# Fitting a nanobody to an L,D-transpeptidase domain

A protein surface rich in alanine, glycine and proline gives a binder little to grip. It has few long side chains, so recognition has to be built from small nonpolar patches, exposed backbone and the occasional charge. The site considered here poses this problem. It lies on an L,D-transpeptidase (L,D-TPase) catalytic domain-containing protein from Pseudomonadota.

Target sequence: MEIVVSPEGWIDWGAGRRRCALGKGGVRPDKREGDGATPAGRFPLRRALYRPDHGPAPATALPCAAIAPEDGWGDDPADPAAYNRPVRLPHPARHERMWRDDALYDLVIVIGHNDDPPVPGLGSAVFVHLARPDWGPTEGCVALTRADMLELLAAAAPGDALVVMQP

The binder is a nanobody of 119 residues, whose framework carries three variable loops, CDR1, CDR2 and CDR3.

Starting sequence: QVQLVESGGGLVQPGGSLRLSCAASGSTSDIFLMGWYRQAPGEQRESVASMTVQGVTIYADSVKGRFTISRDNAKNTVALQMNSLKPEDTAVYYCHARALRSGRAYDYWGQGTQVTVSS

The two are predicted to dock like this:
């Protein structure tokens, strides 16, 4: 299954167009770390992550794991060994915390952007996750409603891909 | 190794109803999703409605409120109740199943059944 994302902010896995939020830098094929862009291209779905304190595991055929408070994600180009990879907190180099204070990472799909192997500086931590209530732009992720994310996860399986169209 | 057999298609007037049925046989234990796709001439095959083994339903926006998917896990059947039919619902309807085997998804398709909505 191919899940199509348009630069105009639509996502469609064959069930019709749904709204999504994209990076504040727009969609770019040449994404760099910190540019706020959503990368254009075809990205395999790797796995789902969820906040076990905010809800049950989603129904999905993807590999699925609970987020723990010590889960981080390396985003420091100067730390190539951990760049765009899971890290255990505390971690000495720059990273994201996956256990957020908001609901944005209540449901996450990890995609195959710059991950085989990661190249430092070409972008990190590009996920599909939940949209803000105000639909504010992301820093490069693709964001959708909780209801749409649950539907997408229920249909998704290993071998499916996110396809972000070029502008 | 999954066989899907559809039934219940036909000709109906606008505003009418039809009920499609699909029976799955063979190696059905790894099926995690069953549902319906449709394809009109010159168009891409599109998802219409799907249901997981846990009862999660997924509907295309164009059919929400008019179509209802149901599943009988004991009989490995899925049905689509189509109400308030419109000419744009005219298509070949395919039963679809997704199974997870050895960490990969496999898609299975029925032969399709014609639904025609015309006065």
């Amino acid at each position: 299954m191919e899940i199509v994302v348009s630069p105009e902010g639509w996502i469609d896995w064959g069930a019709g167009r749904r709204r999504c939020a994209l990076g504040k830098g727009g969609v770019r094929p040449d994404k760099r770390e910190g540019d706020g862009a959503t990368p254009a291209g075809r990205f395999p779905l790797r796995r789902a992550l969820y906040r076990p304190d905010h809800g049950p595991a989603p129904a999905t055929a993807l590999p699925c794991a609970a987020i723990a408070p010590e889960d981080g994600w390396g985003d420091d180009p100067a730390d190539p060994a951990a760049y765009n990879r899971p890290v255990r907190l505390p971690h000495p180099a720059r990273h994201e915390r996956m256990w957020r204070d908001d609901a944005l990472y209540d449901l996450v799909i990890v995609i195959g952007h710059n991950d085989d192997p990661p190249v430092p500086g070409l972008g990190s931590a590009v996920f599909v996750h939940l949209a803000r209530p105000d639909w504010g732009p992301t820093e490069g992720c693709v964001a959708l409603t909780r209801a749409d994310m649950l539907e997408l996860l229920a249909a998704a399986a290993p071998g499916d891909a996110l396809v972000v169209m070029q502008p | 190794q999954v066989q899907l057999v559809e039934s219940g298609g036909g000709l109906v007037q606008p505003g009418g109803s039809l009920r499609l049925s699909c029976a799955a046989s063979g190696s059905t234990s790894d099926i995690f999703l069953m549902g319906w796709y449709r394809q009109a001439p010159g168009e891409q095959r599109e998802s219409v409605a799907s249901m997981t083994v846990q009862g999660v339903t997924i509907y295309a926006d164009s059919v929400k409120g008019r179509f209802t998917i149901s599943r009988d896990n004991a009989k490995n059947t899925v049905a689509l109740q189509m109400n308030s039919l419109k000419p744009e619902d005219t298509a070949v309807y395919y039963c679809h199943a997704r199974a997870l085997r050895s960490g990969r998804a496999y898609d299975y398709w029925g032969q399709g059944t014609q639904v025609t909505v015309s006065s």

Residues are numbered sequentially along each chain, without an antibody numbering scheme. Each round mutates the best design so far, called the running best, and is compared with it. All structures and all effects of mutation are inferred from computational predictions, and none is measured.

## Round 1: L33V/Q54I/Y59N

The binder's Leu33 in CDR1 shortens to valine, while in CDR2 Gln54 becomes isoleucine and Tyr59 becomes asparagine. The starting design has no reliable placement on the target, so these residues have no assignable partners.

Provided L33V/Q54I/Y59N is present, the binder's hold on the target is predicted to loosen. The variant also lacks a reliable placement, so contacts cannot explain the loss. The starting design remains the running best.

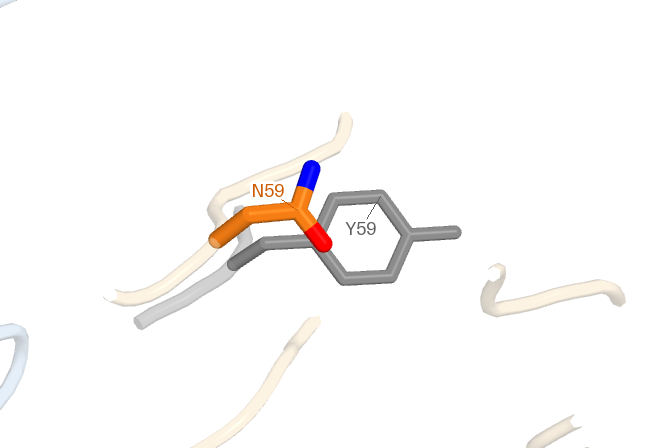
Close-up of Y59N, with the old side chain gray and the new one orange; target residues are blue in close-ups, but none is near enough to draw here. The close-ups each come from a single predicted structure, whose polar contacts are dashed; some don't hold up in repeat predictions, and the text doesn't count them.

## Round 2: F32Y/A105R

The binder's Phe32 in CDR1 gains a hydroxyl group, and Ala105 in CDR3 becomes a long, positively charged arginine. Neither original residue has a defined contact.

With F32Y/A105R, predicted binding comes out weaker than for the running best. The complex is still uncertain, and the effects of the two mutations cannot be separated. Both are dropped.

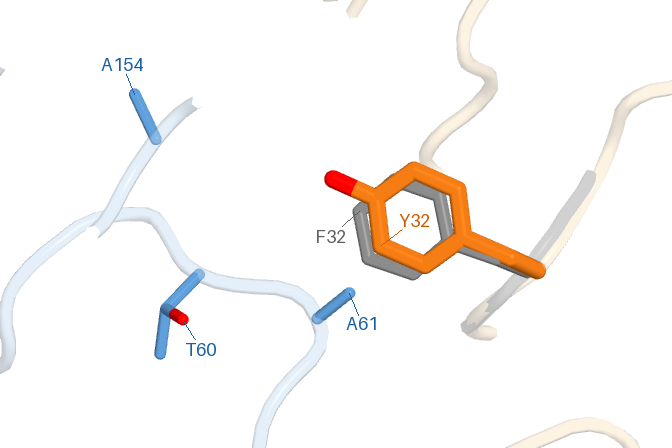
F32Y beside target Thr60, Ala61 and Ala154, with the old binder laid onto the new pose.

## Round 3: R98F

The binder's Arg98 in CDR3, likewise without an assignable partner, trades its charge for an aromatic ring.

For binding to the target, R98F is predicted to be detrimental. Arginine is thus favored over phenylalanine here, although no dependable structure shows why. Arg98 stays.

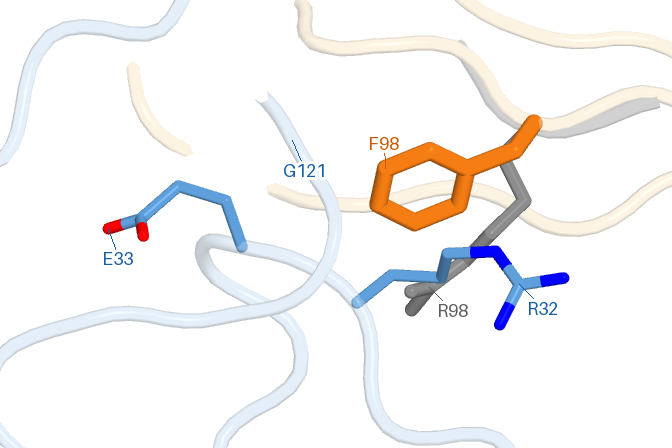
R98F beside target Arg32, Glu33 and Gly121, with the old binder laid onto the new pose.

## Round 4: V53S/R104M

The binder's Val53 in CDR2 becomes a polar serine, and Arg104 in CDR3 becomes an uncharged, flexible methionine. Neither has an established contact beforehand.

Provided V53S/R104M is present, the binder's hold is expected to tighten greatly. The nanobody now takes a well-defined position against the target helix bearing Glu151, Ala154 and Ala155 and the loop that follows it. Yet Ser53 has no consistent partner, and Met104 only grazes target Pro158 and Gly159.

Such light contacts do not explain so large a gain. Removing a charge beside the target's proline may ease the approach of CDR3, but neither mutation is tested alone. Both enter the running best.

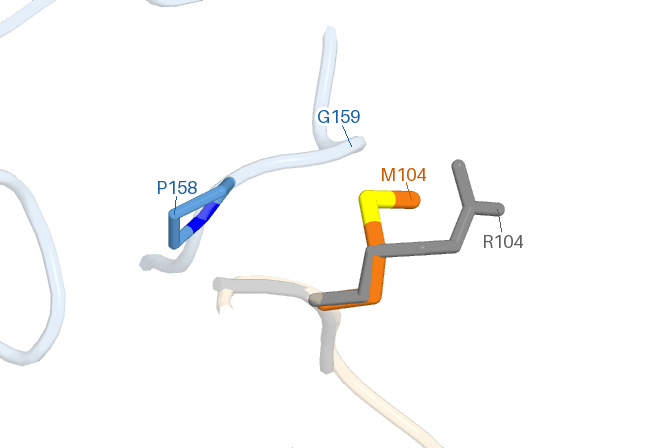
R104M beside target Pro158 and Gly159.

## Round 5: V56I/I58M/L100Y

In the binder's CDR2, Val56 rests on target Ala154, and Ile58 lies across Glu151, Ala154 and Ala155. In CDR3, Leu100 sits against target Pro158. They become isoleucine, methionine and tyrosine, respectively.

With V56I/I58M/L100Y, computed binding comes out far weaker than for the running best. The defined binding position disappears. Alanines on a helix cannot bend away from a longer side chain, so crowding is plausible, though any of the three mutations could be responsible. None is kept.

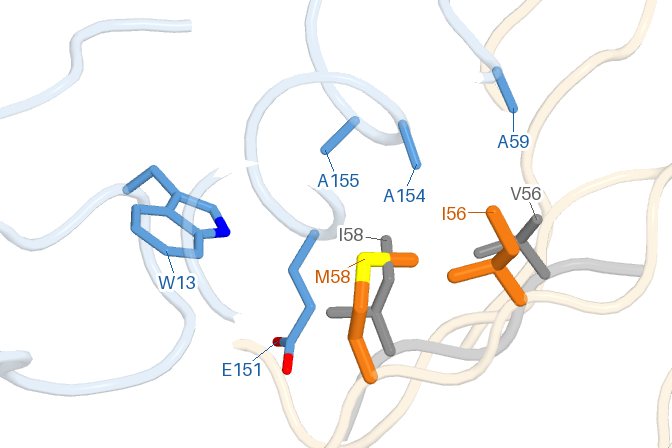
I58M and V56I with target Trp13, Ala59, Glu151, Ala154 and Ala155.

## Round 6: F32H/I58L/G103F

The binder's Phe32, which lies against target Ala61 and Ala157, becomes histidine. Ile58, on the target helix, becomes its isomer leucine, and Gly103, which brushes target Pro158, becomes phenylalanine.

For binding to the target, F32H/I58L/G103F is modelled as strongly detrimental. No trustworthy arrangement remains. Histidine brings polarity to a patch of methyl groups, leucine moves a branch point, and phenylalanine adds bulk while restricting the backbone. Each could contribute, and all are discarded.

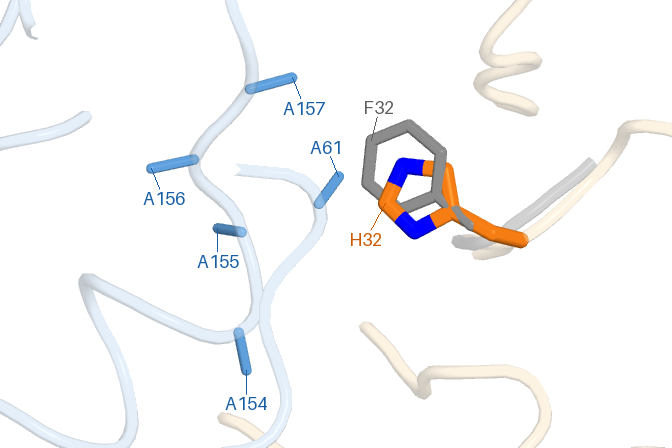
F32H with target Ala61 and Ala154 through Ala157, the variant overlaid on the earlier design's pose.

## Round 7: V56M/L100F

The binder's Val56, on target Ala154, lengthens to methionine, and Leu100, on target Pro158, becomes phenylalanine.

Provided V56M/L100F is present, the predicted hold on the target loosens sharply. The variant has no settled position. Both new residues are hydrophobic, like the ones they replace, which suggests a problem of size or shape at one or both sites. The running best is unchanged.

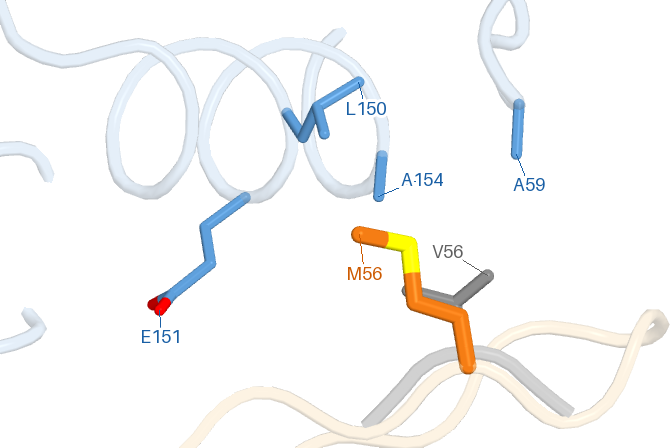
V56M with target Ala59, Leu150, Glu151 and Ala154, the variant overlaid on the earlier design's pose.

## Round 8: V56A/R98N

The binder's Val56, against target Ala154, shrinks to alanine, and Arg98 becomes asparagine. In the running best, this arginine donates a hydrogen bond to the backbone of target Ala155 and forms a salt bridge with Asp160.

With V56A/R98N, modelled binding comes out much weaker than for the running best. The interface is no longer defined. Asparagine is neutral and probably too short to replace arginine's interactions, while alanine may leave a gap over the helix. Their shares of the loss are unknown, and neither is retained.

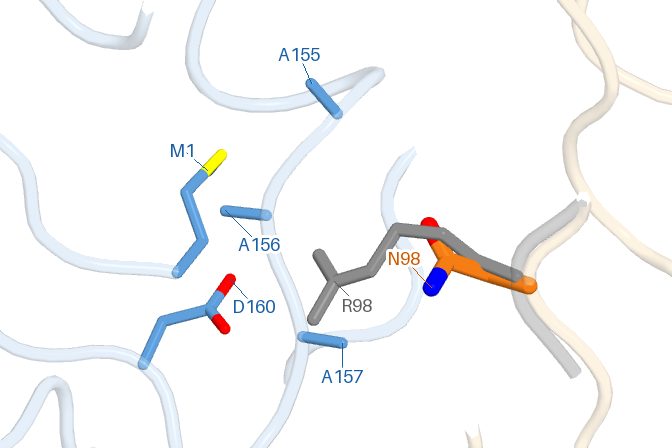
R98N with target Met1, Ala155, Ala156, Ala157 and Asp160, the variant overlaid on the earlier design's pose.

## Round 9: F32K/V56Y/L100K

Lysines replace the binder's Phe32, which covers target Ala61 and Ala157, and Leu100, which meets Pro158. Tyrosine replaces Val56 over target Ala154.

For binding to the target, F32K/V56Y/L100K is predicted to be severely detrimental. The binder cannot be placed with confidence. Burying a charge against nonpolar groups costs hydration without supplying a salt bridge, so the lysines are reasonable suspects, as is the bulky tyrosine. The set is rejected.

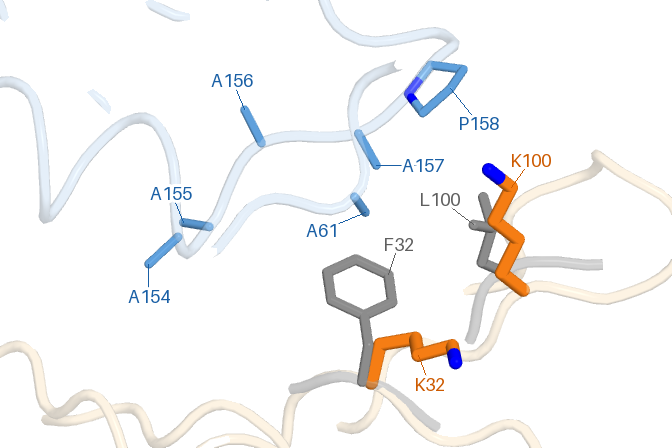
F32K and L100K with target Ala61, Ala154 through Ala157 and Pro158, the variant overlaid on the earlier design's pose.

## Round 10: Y59Q

The binder's Tyr59 in CDR2, whose backbone forms a hydrogen bond with target Arg18, becomes glutamine.

Provided Y59Q is present, the binder's hold is expected to loosen greatly. Its position becomes uncertain. Glutamine has the same backbone groups, so the hydrogen bond does not explain the result; the ring may instead support the nanobody's own local structure. Tyr59 stays.

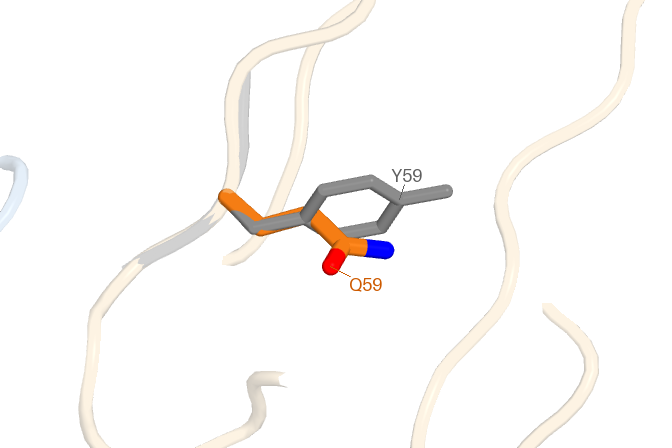
Y59Q overlaid on the earlier design's pose, with no target residue near enough to draw.

## Round 11: D30N

The binder's Asp30 in CDR1 has no persistent partner on the target. Asparagine keeps its approximate shape and removes its charge.

With D30N, predicted binding comes out far weaker than for the running best. The complex loses its defined geometry, for reasons the contacts do not reveal. An effect on loop conformation or overall charge is possible. Asp30 is retained.

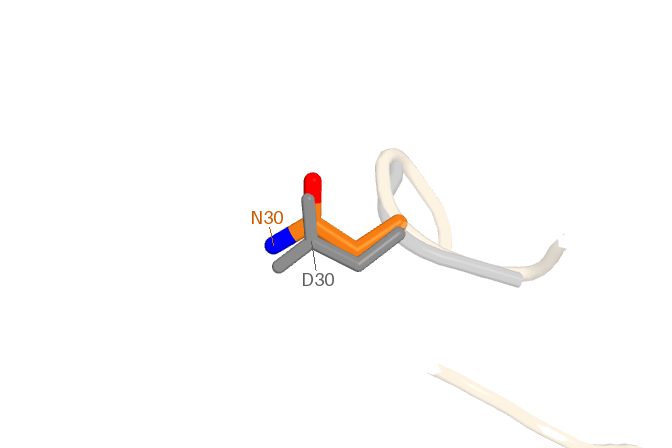
D30N overlaid on the earlier design's pose, with no target residue close enough to appear.

## Round 12: L100V

The binder's Leu100, seated against target Pro158, becomes valine, which is one carbon smaller and branches closer to the backbone.

For binding to the target, L100V is computed to be beneficial. Val100 makes only light contact with target Ala61, Ala157 and Pro158. A compact side chain may let the surrounding loops settle more comfortably. This reading agrees with the losses for tyrosine, phenylalanine and lysine here, although each came with other mutations. L100V joins the running best.

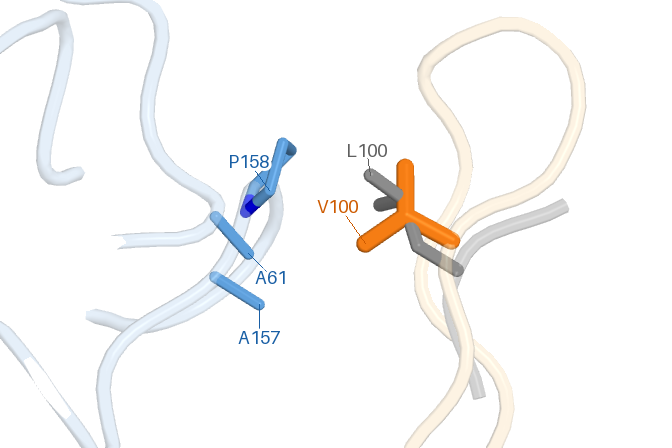
L100V beside target Ala61, Ala157 and Pro158.

## Round 13: S53V/Q54W/A105G

The binder's Ser53, which has no regular partner, reverts to valine. Gln54, just reaching target Ala59, becomes tryptophan. Ala105, in glancing contact with target Ala157 and Pro158, becomes glycine.

Provided S53V/Q54W/A105G is present, the modelled hold on the target tightens greatly. Trp54 spreads over target Ala59, Thr60, Ala61 and Ala154, bridging a loop and the helix. Gly105 forms a backbone-to-backbone hydrogen bond with target Pro158, while Val53 has no lasting contact.

Elsewhere, binder Phe32 gains contact with target Ala155. Target Arg18 loses its hydrogen bond to binder Tyr59 and its salt bridge to binder Asp61, but also escapes the nearby like charge of binder Lys64.

The broad indole plausibly suits a patch of small residues, and glycine may allow the two backbones to approach. No mutation can take sole credit, and all three are carried forward.

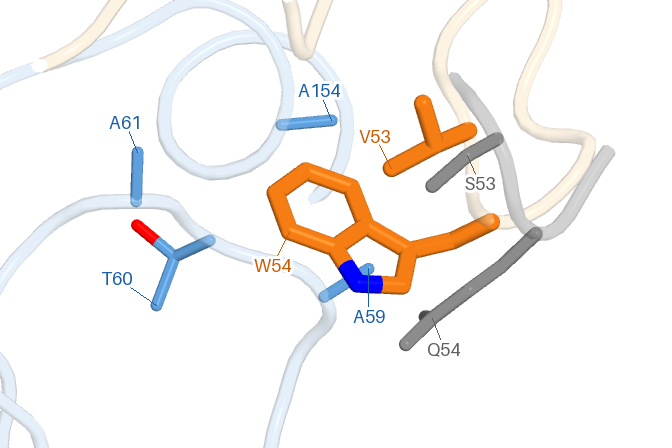
Q54W and S53V with target Ala59, Thr60, Ala61 and Ala154.

## Round 14: R98W/V100M

Tryptophan replaces the binder's Arg98, the partner of target Ala155 and Asp160. Methionine replaces Val100, which skims target Ala61, Ala157 and Pro158.

With R98W/V100M, computed binding comes out far weaker than for the running best. No dependable complex emerges. Tryptophan cannot form the salt bridge, and methionine restores length where shortening was favored, so either may contribute. Both are dropped.

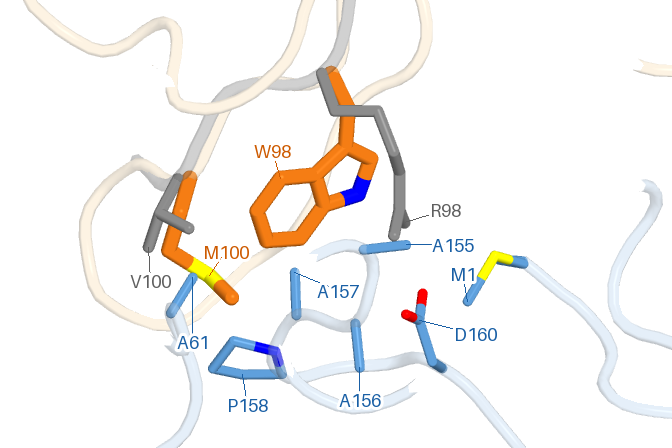
R98W and V100M with target Met1, Ala61, Ala155 through Ala157, Pro158 and Asp160, the variant overlaid on the earlier design's pose.

## Round 15: F32P/L33I/R98A

The binder's Phe32, against target Ala61, Ala155 and Ala157, becomes proline. Leu33, also on Ala155, becomes isoleucine. Arg98, bonded to target Ala155 and Asp160, is cut back to alanine.

For binding to the target, F32P/L33I/R98A is predicted to be highly detrimental. The binder's placement is again unresolved. The mutations probably disturb both nonpolar and polar interactions around target Ala155, and proline may also distort CDR1. None is adopted.

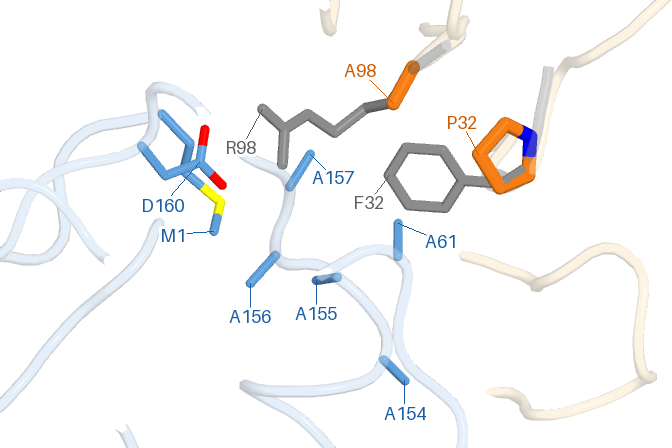
F32P and R98A with target Met1, Ala61, Ala154 through Ala157 and Asp160, the variant overlaid on the earlier design's pose.

## The final design: Q54W/L100V/R104M/A105G

The best design overall comes from round 13 and is predicted to bind far better than the start, through a well-defined interface. Position 53 has returned to its original valine.

Final sequence: QVQLVESGGGLVQPGGSLRLSCAASGSTSDIFLMGWYRQAPGEQRESVASMTVWGVTIYADSVKGRFTISRDNAKNTVALQMNSLKPEDTAVYYCHARAVRSGMGYDYWGQGTQVTVSS

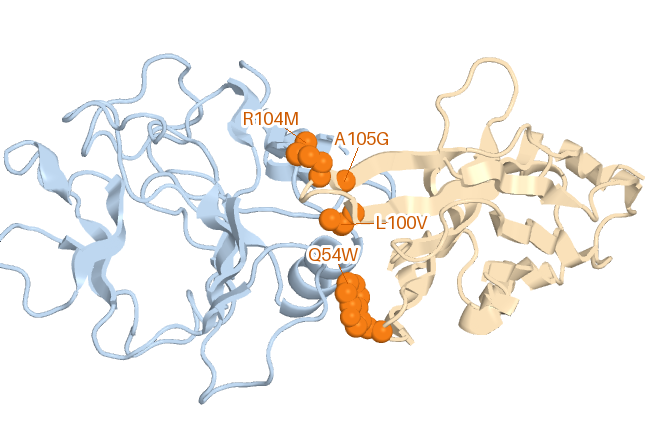
The whole final complex, with the target pale blue, the binder pale orange and the side chains that differ from the start as orange spheres.

## What this target wants from a binder

The predictions favor a closely fitted nonpolar cover for the target's alanines. The binder's aromatic Phe32 and Trp54 span the helix and neighboring loops, while Leu33, Thr52, Val56 and Ile58 supply moderately sized side chains along the helix. Near target Pro158, the favored design has a compact Val100 and an uncharged Met104.

Polar interactions are directed largely at the target's backbone. Binder Arg98 has the reach and charge to engage both the Ala155 backbone and the Asp160 side chain. Binder Gly105 and framework Ser47 pair their backbones with target Pro158 and Gly14, respectively.

The predictions disfavor replacing Arg98 and, on the evidence of combined mutations only, replacing Phe32, reshaping Val56 or Ile58, and enlarging position 100. They also favor keeping the binder's Asp30 and Tyr59, since a single mutation at either brings a large predicted loss that direct contacts do not explain.